Fitting a minibinder to a GIY-YIG domain protein

A surface crowded with arginine and lysine poses an awkward chemical problem. Their charged tips are comfortable in water, while their long stems are partly greasy, so a partner has to accommodate both. The site considered here, on a GIY-YIG domain-containing protein from Pseudomonadaceae, is such a surface, and its partner is a 92-residue minibinder. Every structure and outcome below is a computer prediction, not a measurement.

The target sequence: MTHADSASFPAMDIRFSEIEQNVPALPGIYEIHTNDGEALKVGIGVNLRKRLIQHRRSRQSRLVLKPGGSWGDPADVRSTQSILAKHLYFAGCADGYDLSTEAGRQAFLEERCFIRFRVTSSRKEARSLELALEASGAFLFQGRVSRPLQRS

The starting binder: MLHIKVDNYDLYIEVYEDGGFSLDVYDENGKLVYDAESDSNKDEEYAIEELEEYIQGAVEELGLKPISLDFLSEYYNEFPKEDFYVELERRQ

Predicted complex (target, then binder):
């Protein structure tokens, strides 16, 4: 639902499987929500399509362990191009999906989440909107901090 | 813009005013073979660490050995106003 105050770029809600069809390669802001209404993450990009695909694509959302590190320690786990993947990994489990795996994270995003995005005139404009949304405190994943999980 | 040449690959990094960045990697034929864009970032030390993670992740994905990125703090400290070029040792 677009607000009456929105510029000429109304928000759209789409599924992760629909990114290529519906998300333009333009600057903007995006939110990721579960179908149950939990707000997970807000983010921005100069190319919304590319940024959202990064979160879904295996090569761009894989996680790598620092040499000598522990998968249970967020300081030792590196995201390649998707901090969302790292946040989901440390969240652990959602609705029966195993978020410790790339396949589980991809299935979770595609089946139980949706994207709300809005095109902006620039990444700078998107950043202004992002700050407002982050200030709301509604989003589960904030910044680069992931909480460690009990993994055995 | 930061330009790193590693082996026969060219890595281009653009850093935005919000502290986020983009990374594009081209092979020797000029083909884009890897790309990424980060979220915004307010903390310079964290941004440097994240950029290192993106670059090393790209280097690993391309099958290359990890590279030294000690120069990144100089790049950020000088607040880039010009192109910054680094050519690293060619090893496979």
């Amino acid at each position: 639902m677009t607000h009456a105050d929105s510029a000429s770029f109304p928000a759209m809600d789409i599924r992760f499987s629909e990114i290529e069809q519906n998300v333009p390669a333009l600057p903007g802001i995006y939110e990721i929500h579960t179908n149950d209404g939990e707000a997970l993450k807000v983010g921005i990009g100069v190319n919304l399509r590319k940024r959202l695909i990064q979160h879904r694509r295996s090569r761009q959302s894989r996680l790598v362990l620092k040499p000598g590190g522990s998968w249970g320690d967020p300081a030792d786990v590196r995201s390649t191009q998707s901090i969302l993947a790292k946040h989901l990994y440390f969240a652990g489990c959602a609705d029966g999906y195993d978020l410790s795996t790339e396949a589980g994270r991809q299935a979770f995003l595609e089946e139980r989440c949706f994207i709300r995005f809005r095109v902006t005139s620039s990444r700078k404009e998107a950043r202004s909107l992002e700050l407002a949304l982050e200030a709301s405190g509604a989003f589960l994943f904030q910044g680069r901090v992931s909480r460690p999980l009990q993994r055995s | 813009m930061l330009h790193i040449k590693v082996d026969n690959y060219d890595l281009y990094i653009e850093v935005y005013e919000d502290g986020g960045f983009s990374l594009d990697v081209y092979d020797e034929n000029g083909k884009l073979v890897y790309d990424a864009e980060s979220d915004s970032n307010k903390d310079e030390e964290y941004a440097i660490e994240e950029l290192e993670e993106y670059i090393q992740g790209a280097v690993e994905e391309l099958g290359l050995k990890p590279i030294s990125l000690d120069f990144l703090s100089e790049y950020y400290n000088e607040f880039p106003k010009e192109d910054f070029y680094v050519e690293l040792e060619r090893r496979q």

The binder meets the target with its strands, its loops and its first helix. Each mutant is made from the reference, the best design so far, and compared with it. Mutations carry forward only when a mutant becomes the new reference.

What does D39Y do in a binder loop? Prediction: it is expected to reduce affinity sharply. Binder Asp39 forms salt bridges with the target's Lys41 and Arg51, and with tyrosine there, no reliable bound arrangement emerges. A bulky, neutral ring probably cannot replace a compact carboxylate between these positive groups.

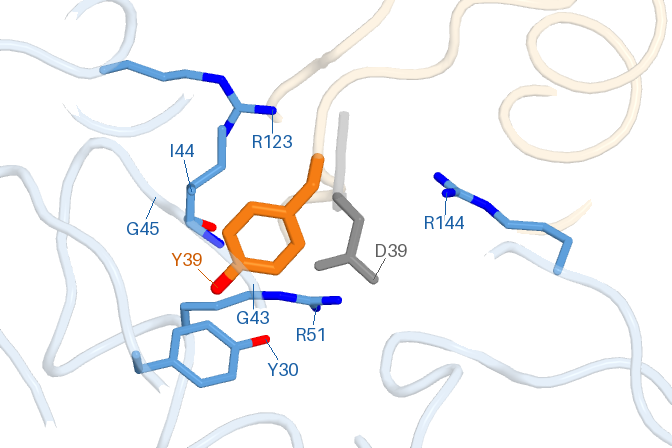
D39Y overlaid on the reference pose, with the old side chain gray, the new one orange, and target residues including Tyr30, Arg51 and Arg123 blue. The close-ups each come from a single predicted structure, whose polar contacts are dashed; the text counts only contacts that most of the models share.

How do E50Y and G57E fare together in the binder's helix? Prediction: the mutant scores far below the reference. Binder Glu50 pairs with target Arg144, and binder Gly57 grazes target Arg62. The mutant cannot be placed with confidence. Lost charge pairing or added bulk could be responsible, but the two mutations cannot be judged separately.

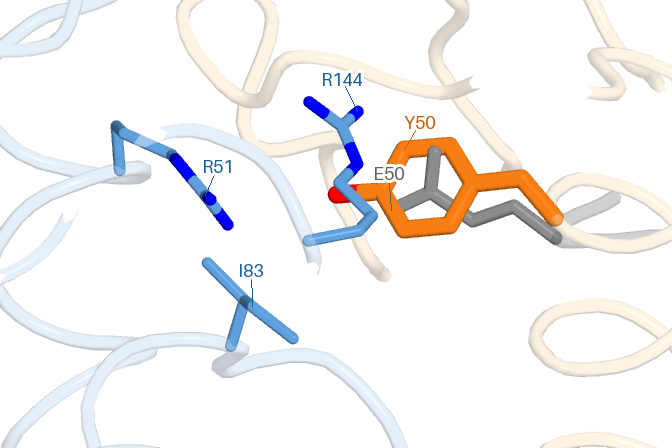
E50Y overlaid on the reference pose, near target Arg51, Ile83 and Arg144.

What about D35N with A36S, on the binder's fourth strand? Prediction: a large drop in affinity is expected. Binder Asp35 rests against target Lys50 and makes a backbone hydrogen bond to target Gln60, while binder Ala36 meets target Gln81. Removing a charge and adding a hydroxyl look like mild changes, yet together they leave no convincing complex. Which matters more is unclear.

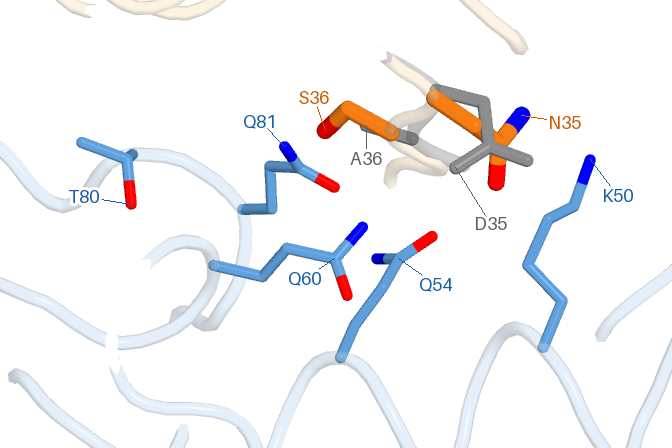
D35N and A36S overlaid on the reference pose, with target Lys50, Gln60 and Gln81.

What follows from D18H, in another binder loop? Prediction: it scores far below the reference. Binder Asp18 makes a salt bridge to target Arg123 and lies against target Arg127. The histidine version finds no dependable position, plausibly because a mostly neutral ring is a poor partner for two arginines.

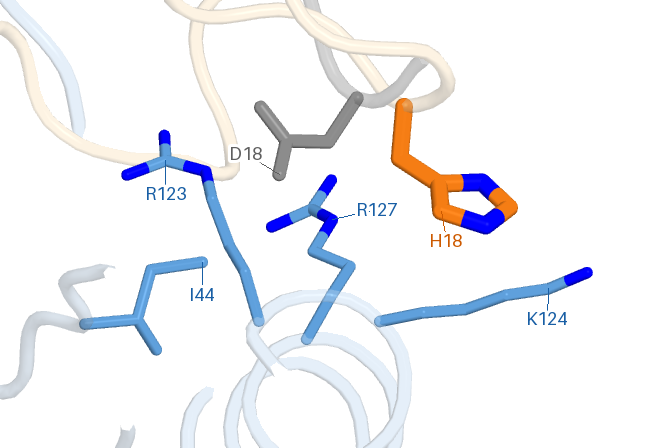
D18H overlaid on the reference pose, beside target Arg123, Lys124 and Arg127.

Does the loop mutation K42Y change anything? Prediction: affinity is expected to stay about the same. Binder Lys42 sits near the similarly charged target Arg127, whereas tyrosine makes no lasting contact. The apparent repulsion may cost little, since a flexible lysine can turn toward water.

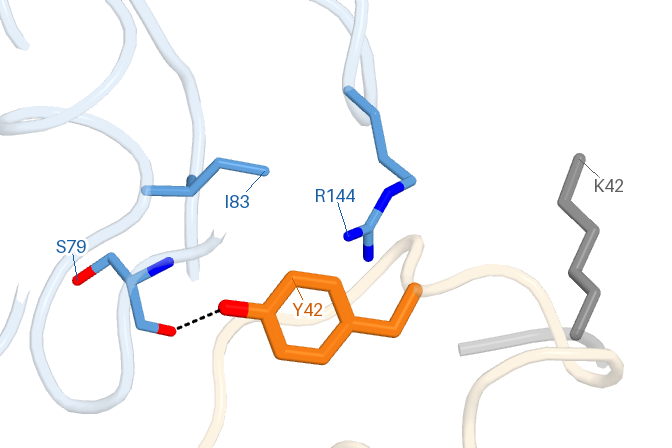
K42Y with the earlier binder overlaid on the new pose, near target Ser79, Ile83 and Arg144.

How does E53L fare in the helix? Prediction: it is expected to enhance affinity, and it becomes the reference. Both side chains lie against target Arg78, but the glutamate makes no salt bridge there, so leucine may simply be a better match for the arginine's hydrocarbon stem. The gain comes even though binder Glu50 loses its bridge to target Arg144.

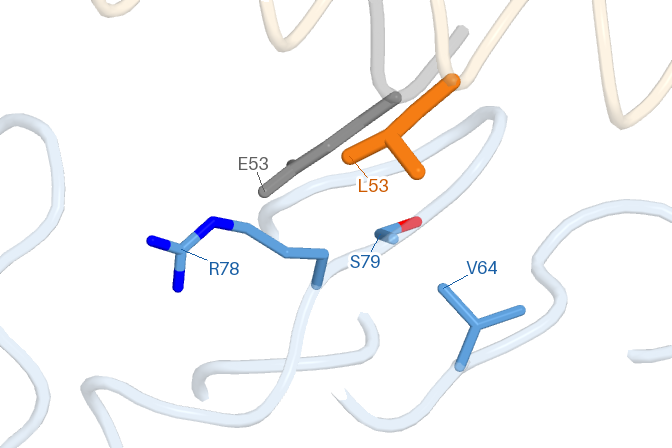
E53L with target Val64, Arg78 and Ser79.

What does L23I do on the third strand? Prediction: it scores level with the reference. Neither isomer has a persistent contact with the target. Elsewhere, binder Tyr54 loses a hydrogen bond to the backbone of target Gln81, at no evident cost.

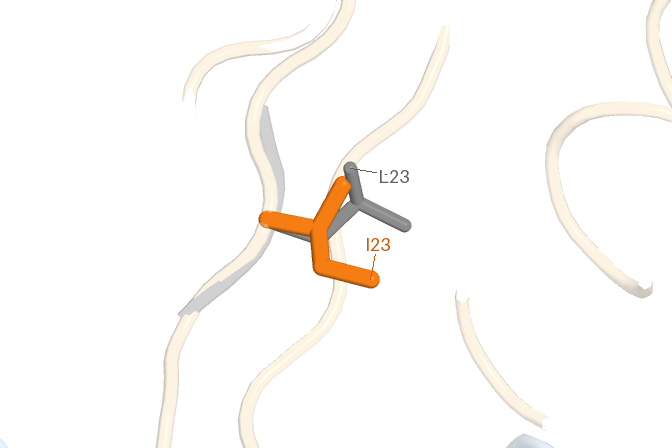
L23I, with no target residue near enough to draw.

What happens with a larger ring in the helix, Y46W? Prediction: expected affinity is essentially unchanged. Binder Tyr46 leans on the target's Arg78 and Arg144. Tryptophan meets target Val145 instead, and binder Asn41 picks up contact with target Arg144, in what looks like an even trade.

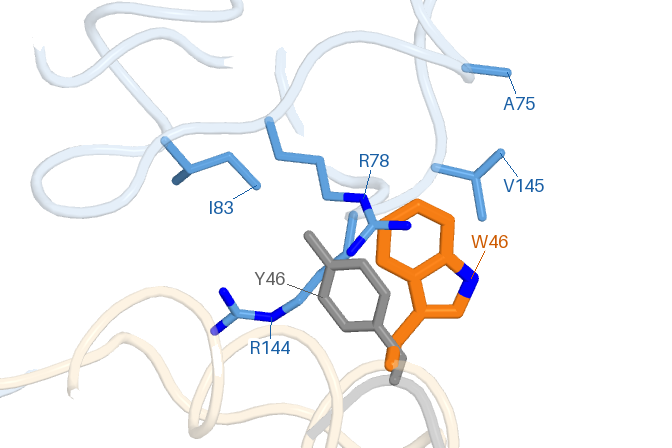
Y46W among target Arg78, Arg144 and Val145.

And removing a hydroxyl on the second strand, with Y16F? Prediction: the mutant and the reference score alike. Either ring sits against the target's Val46 and Arg123, which suggests that the hydroxyl adds little.

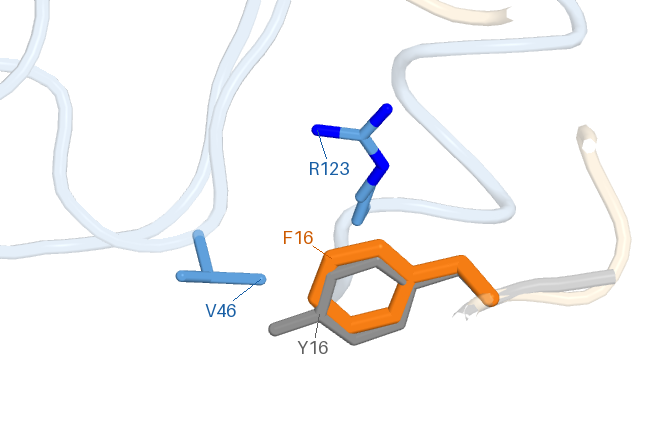
Y16F beside target Val46 and Arg123.

What about R90V, near the binder's C terminus? Prediction: no real shift in affinity is expected. This loop position has no steady hold on the target with either arginine or valine.

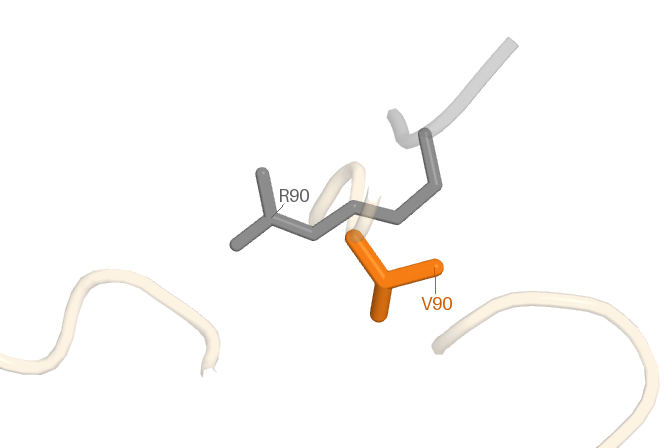
R90V, with no target residue within drawing range.

How does the binder respond to S40P in a loop? Prediction: it scores above the reference and replaces it, keeping E53L. Binder Ser40 hydrogen bonds to the target's Arg127 and Glu130. Proline gives up those bonds but stays against target Arg127, reaches target Ile44 and makes a backbone hydrogen bond to target Arg144.

That same Arg144 also gains a backbone hydrogen bond from binder Asp39, contact with binder Asn41 and a restored salt bridge with binder Glu50, although binder Tyr54 loses its bond to target Gln81. Proline restricts the backbone and may hold this loop in a shape that suits the site.

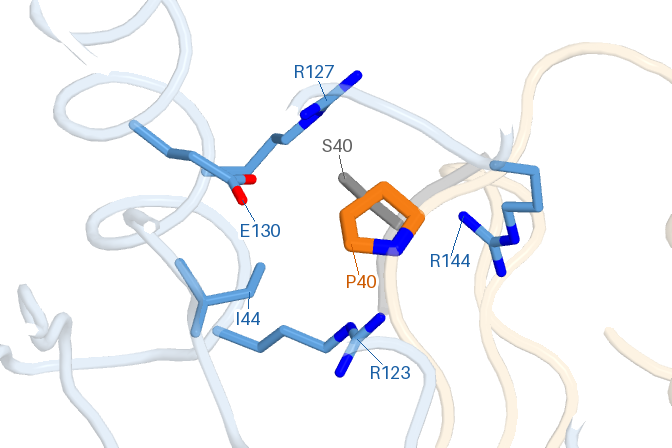
S40P with target Ile44, Arg127, Glu130 and Arg144.

What does D39W do next to that proline? Prediction: it is expected to reduce affinity greatly. Binder Asp39 now engages the target's Lys41, Arg51 and Arg144, and tryptophan leaves no credible bound pose. As with tyrosine, the likely cause is lost charge, excess bulk or both.

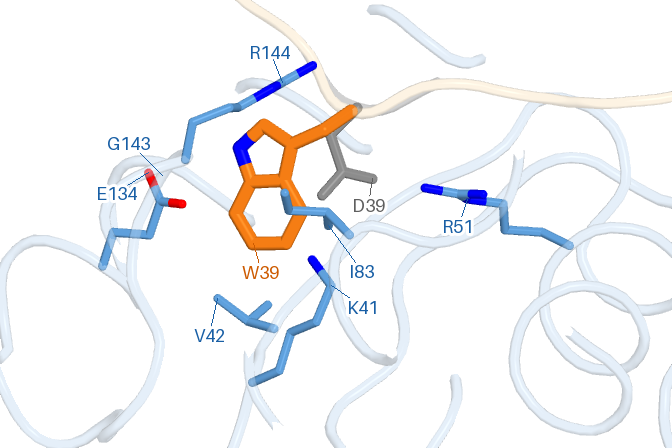
D39W overlaid on the reference pose, near target Lys41, Arg51 and Arg144.

What if Y46K puts a positive charge in the helix? Prediction: it scores about even with the reference. The tyrosine's contacts with target Arg78 and Arg144 disappear, and lysine makes no stable replacements. Meanwhile binder Tyr54 regains its bond to target Gln81, and binder Lys42 is no longer close to target Arg127. A ring at binder position 46 appears dispensable.

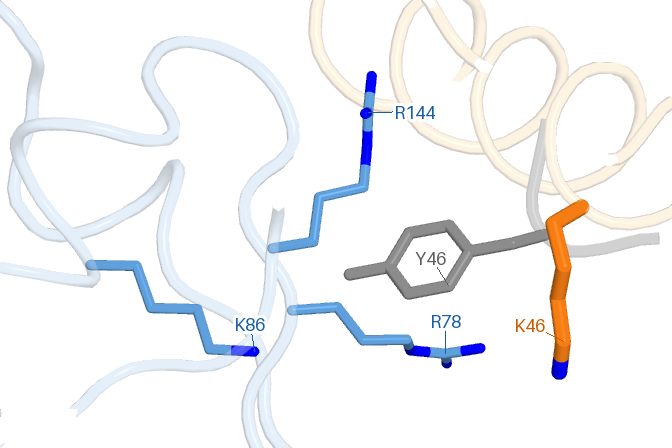
Y46K with target Arg78, Lys86 and Arg144.

How does E49S fare, one helical turn along? Prediction: affinity is expected to hold steady. The salt bridge from binder Glu49 to target Arg78 becomes a serine hydrogen bond to the same residue, which seems an adequate substitute.

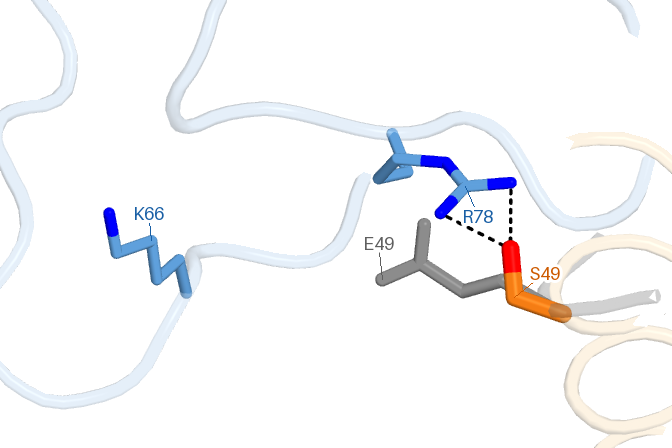
E49S near target Lys66 and Arg78.

What about E60K, farther along the helix? Prediction: it scores far below the reference. Binder Glu60 forms a salt bridge with target Arg62, and the lysine mutant has no trustworthy placement. Reversing the charge probably turns attraction into repulsion.

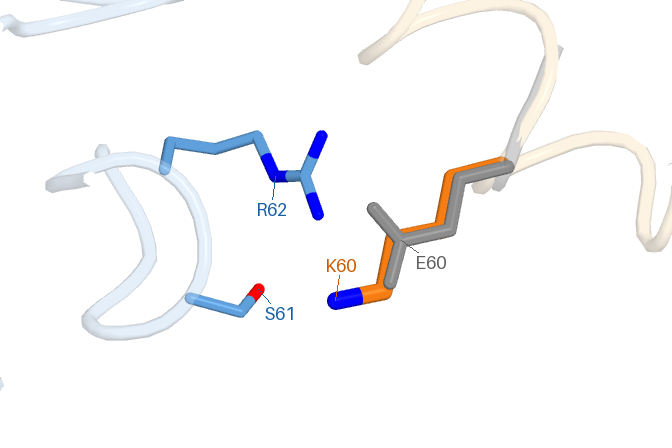
E60K overlaid on the reference pose, beside target Ser61 and Arg62.

What does A36V do on the fourth strand? Prediction: expected affinity hardly moves. In the current reference, binder Ala36 only brushes target Gln54. Valine fits against the target's Gln54 and Gln81, but the added contact brings no clear benefit.

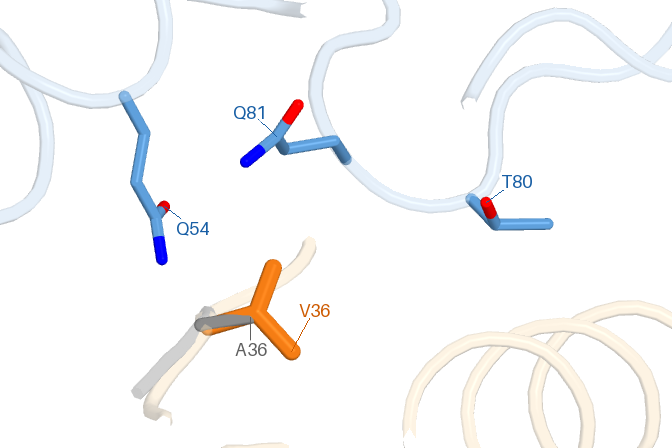
A36V with target Gln54, Thr80 and Gln81.

How do G20F and E37Q, on the third and fourth strands, fare together? Prediction: the pair is expected to enhance affinity, and both enter the reference. Binder Gly20 scarcely reaches target Arg123, whereas phenylalanine covers the target's Ile44, Gly45, Val46 and Arg123. Binder Gln37 loses the glutamate's salt bridge to target Arg123, keeps its hydrogen bonds with target Val46, Arg51 and Gln54, and adds one to the backbone of target Asn47.

Elsewhere, target Arg127 gains a salt bridge with binder Asp18 and is no longer near binder Lys42. Binder Ser38 loses a backbone bond to target Arg123, and binder Asp39 comes close to the like charge of target Glu130. Burying a nonpolar patch and adding polar bonds could both help, but neither mutation is tested alone.

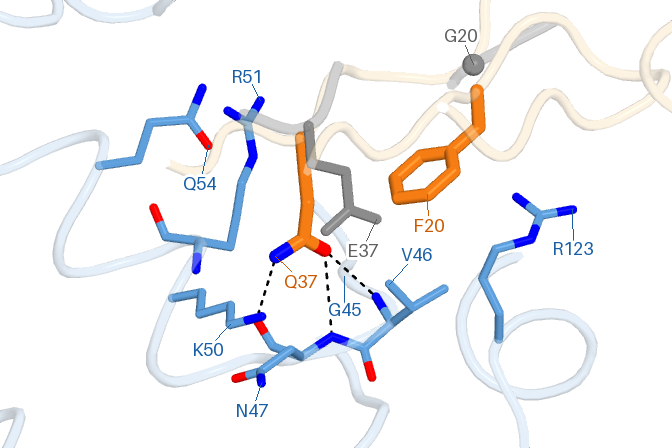
G20F and E37Q with target Gly45, Val46, Asn47, Arg51 and Arg123.

What happens with S38V in a loop and L53P in the helix? Prediction: the mutant scores far below the reference. Binder Ser38 lightly touches the target's Ile44 and Arg51, and valine grazes only the latter. Binder Leu53 nestles against the target's Val64, Arg78 and Thr80, while proline just skims Thr80.

The binder shifts. Its Asp39 trades bridges to target Lys41 and Arg51 for one to target Arg127, its Tyr16 leaves target Val46, and its Tyr54 bonds to the backbone of target Ser79. Proline may distort the helix, though valine could share the blame.

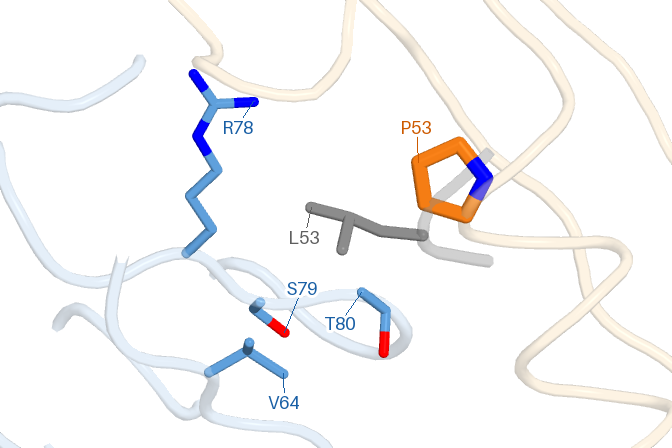
L53P with target Val64, Arg78, Ser79 and Thr80.

The best design overall carries G20F, E37Q, S40P and E53L. It scores far above the starting binder, and its interface is predicted with confidence.

Its sequence: MLHIKVDNYDLYIEVYEDGFFSLDVYDENGKLVYDAQSDPNKDEEYAIEELELYIQGAVEELGLKPISLDFLSEYYNEFPKEDFYVELERRQ

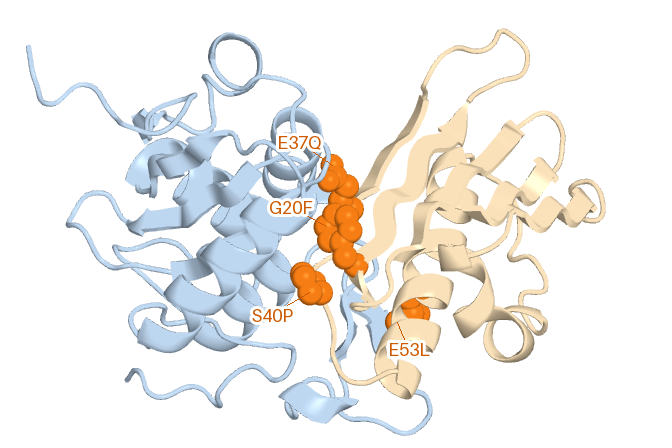
The final complex, with the target pale blue, the binder pale orange and the side chains that differ from the start as orange spheres.

Against this target, the predictions favor acidic side chains at particular places: binder Asp39 facing target Lys41 and Arg51, binder Asp18 facing target Arg123 and Arg127, and binder Glu60, which pairs with target Arg62 when tested, though that bridge is not among the final contacts. They also favor nonpolar contact, with binder Leu53 against target Val64, Arg78 and Thr80, and binder Pro40 against target Ile44 and Arg127. Binder Phe20 and Gln37 are favored as a pair, supplying a ring and a neutral hydrogen-bonding group around target Val46.

Binder positions 16, 23, 36, 42, 46, 49 and 90 accept the single mutations tried without a clear gain. The predictions argue against putting rings in place of binder Asp18 or Asp39 and against reversing the charge of binder Glu60. They also disfavor the pairs E50Y with G57E, D35N with A36S, and S38V with L53P, the last of which puts a proline inside the helix that faces the target.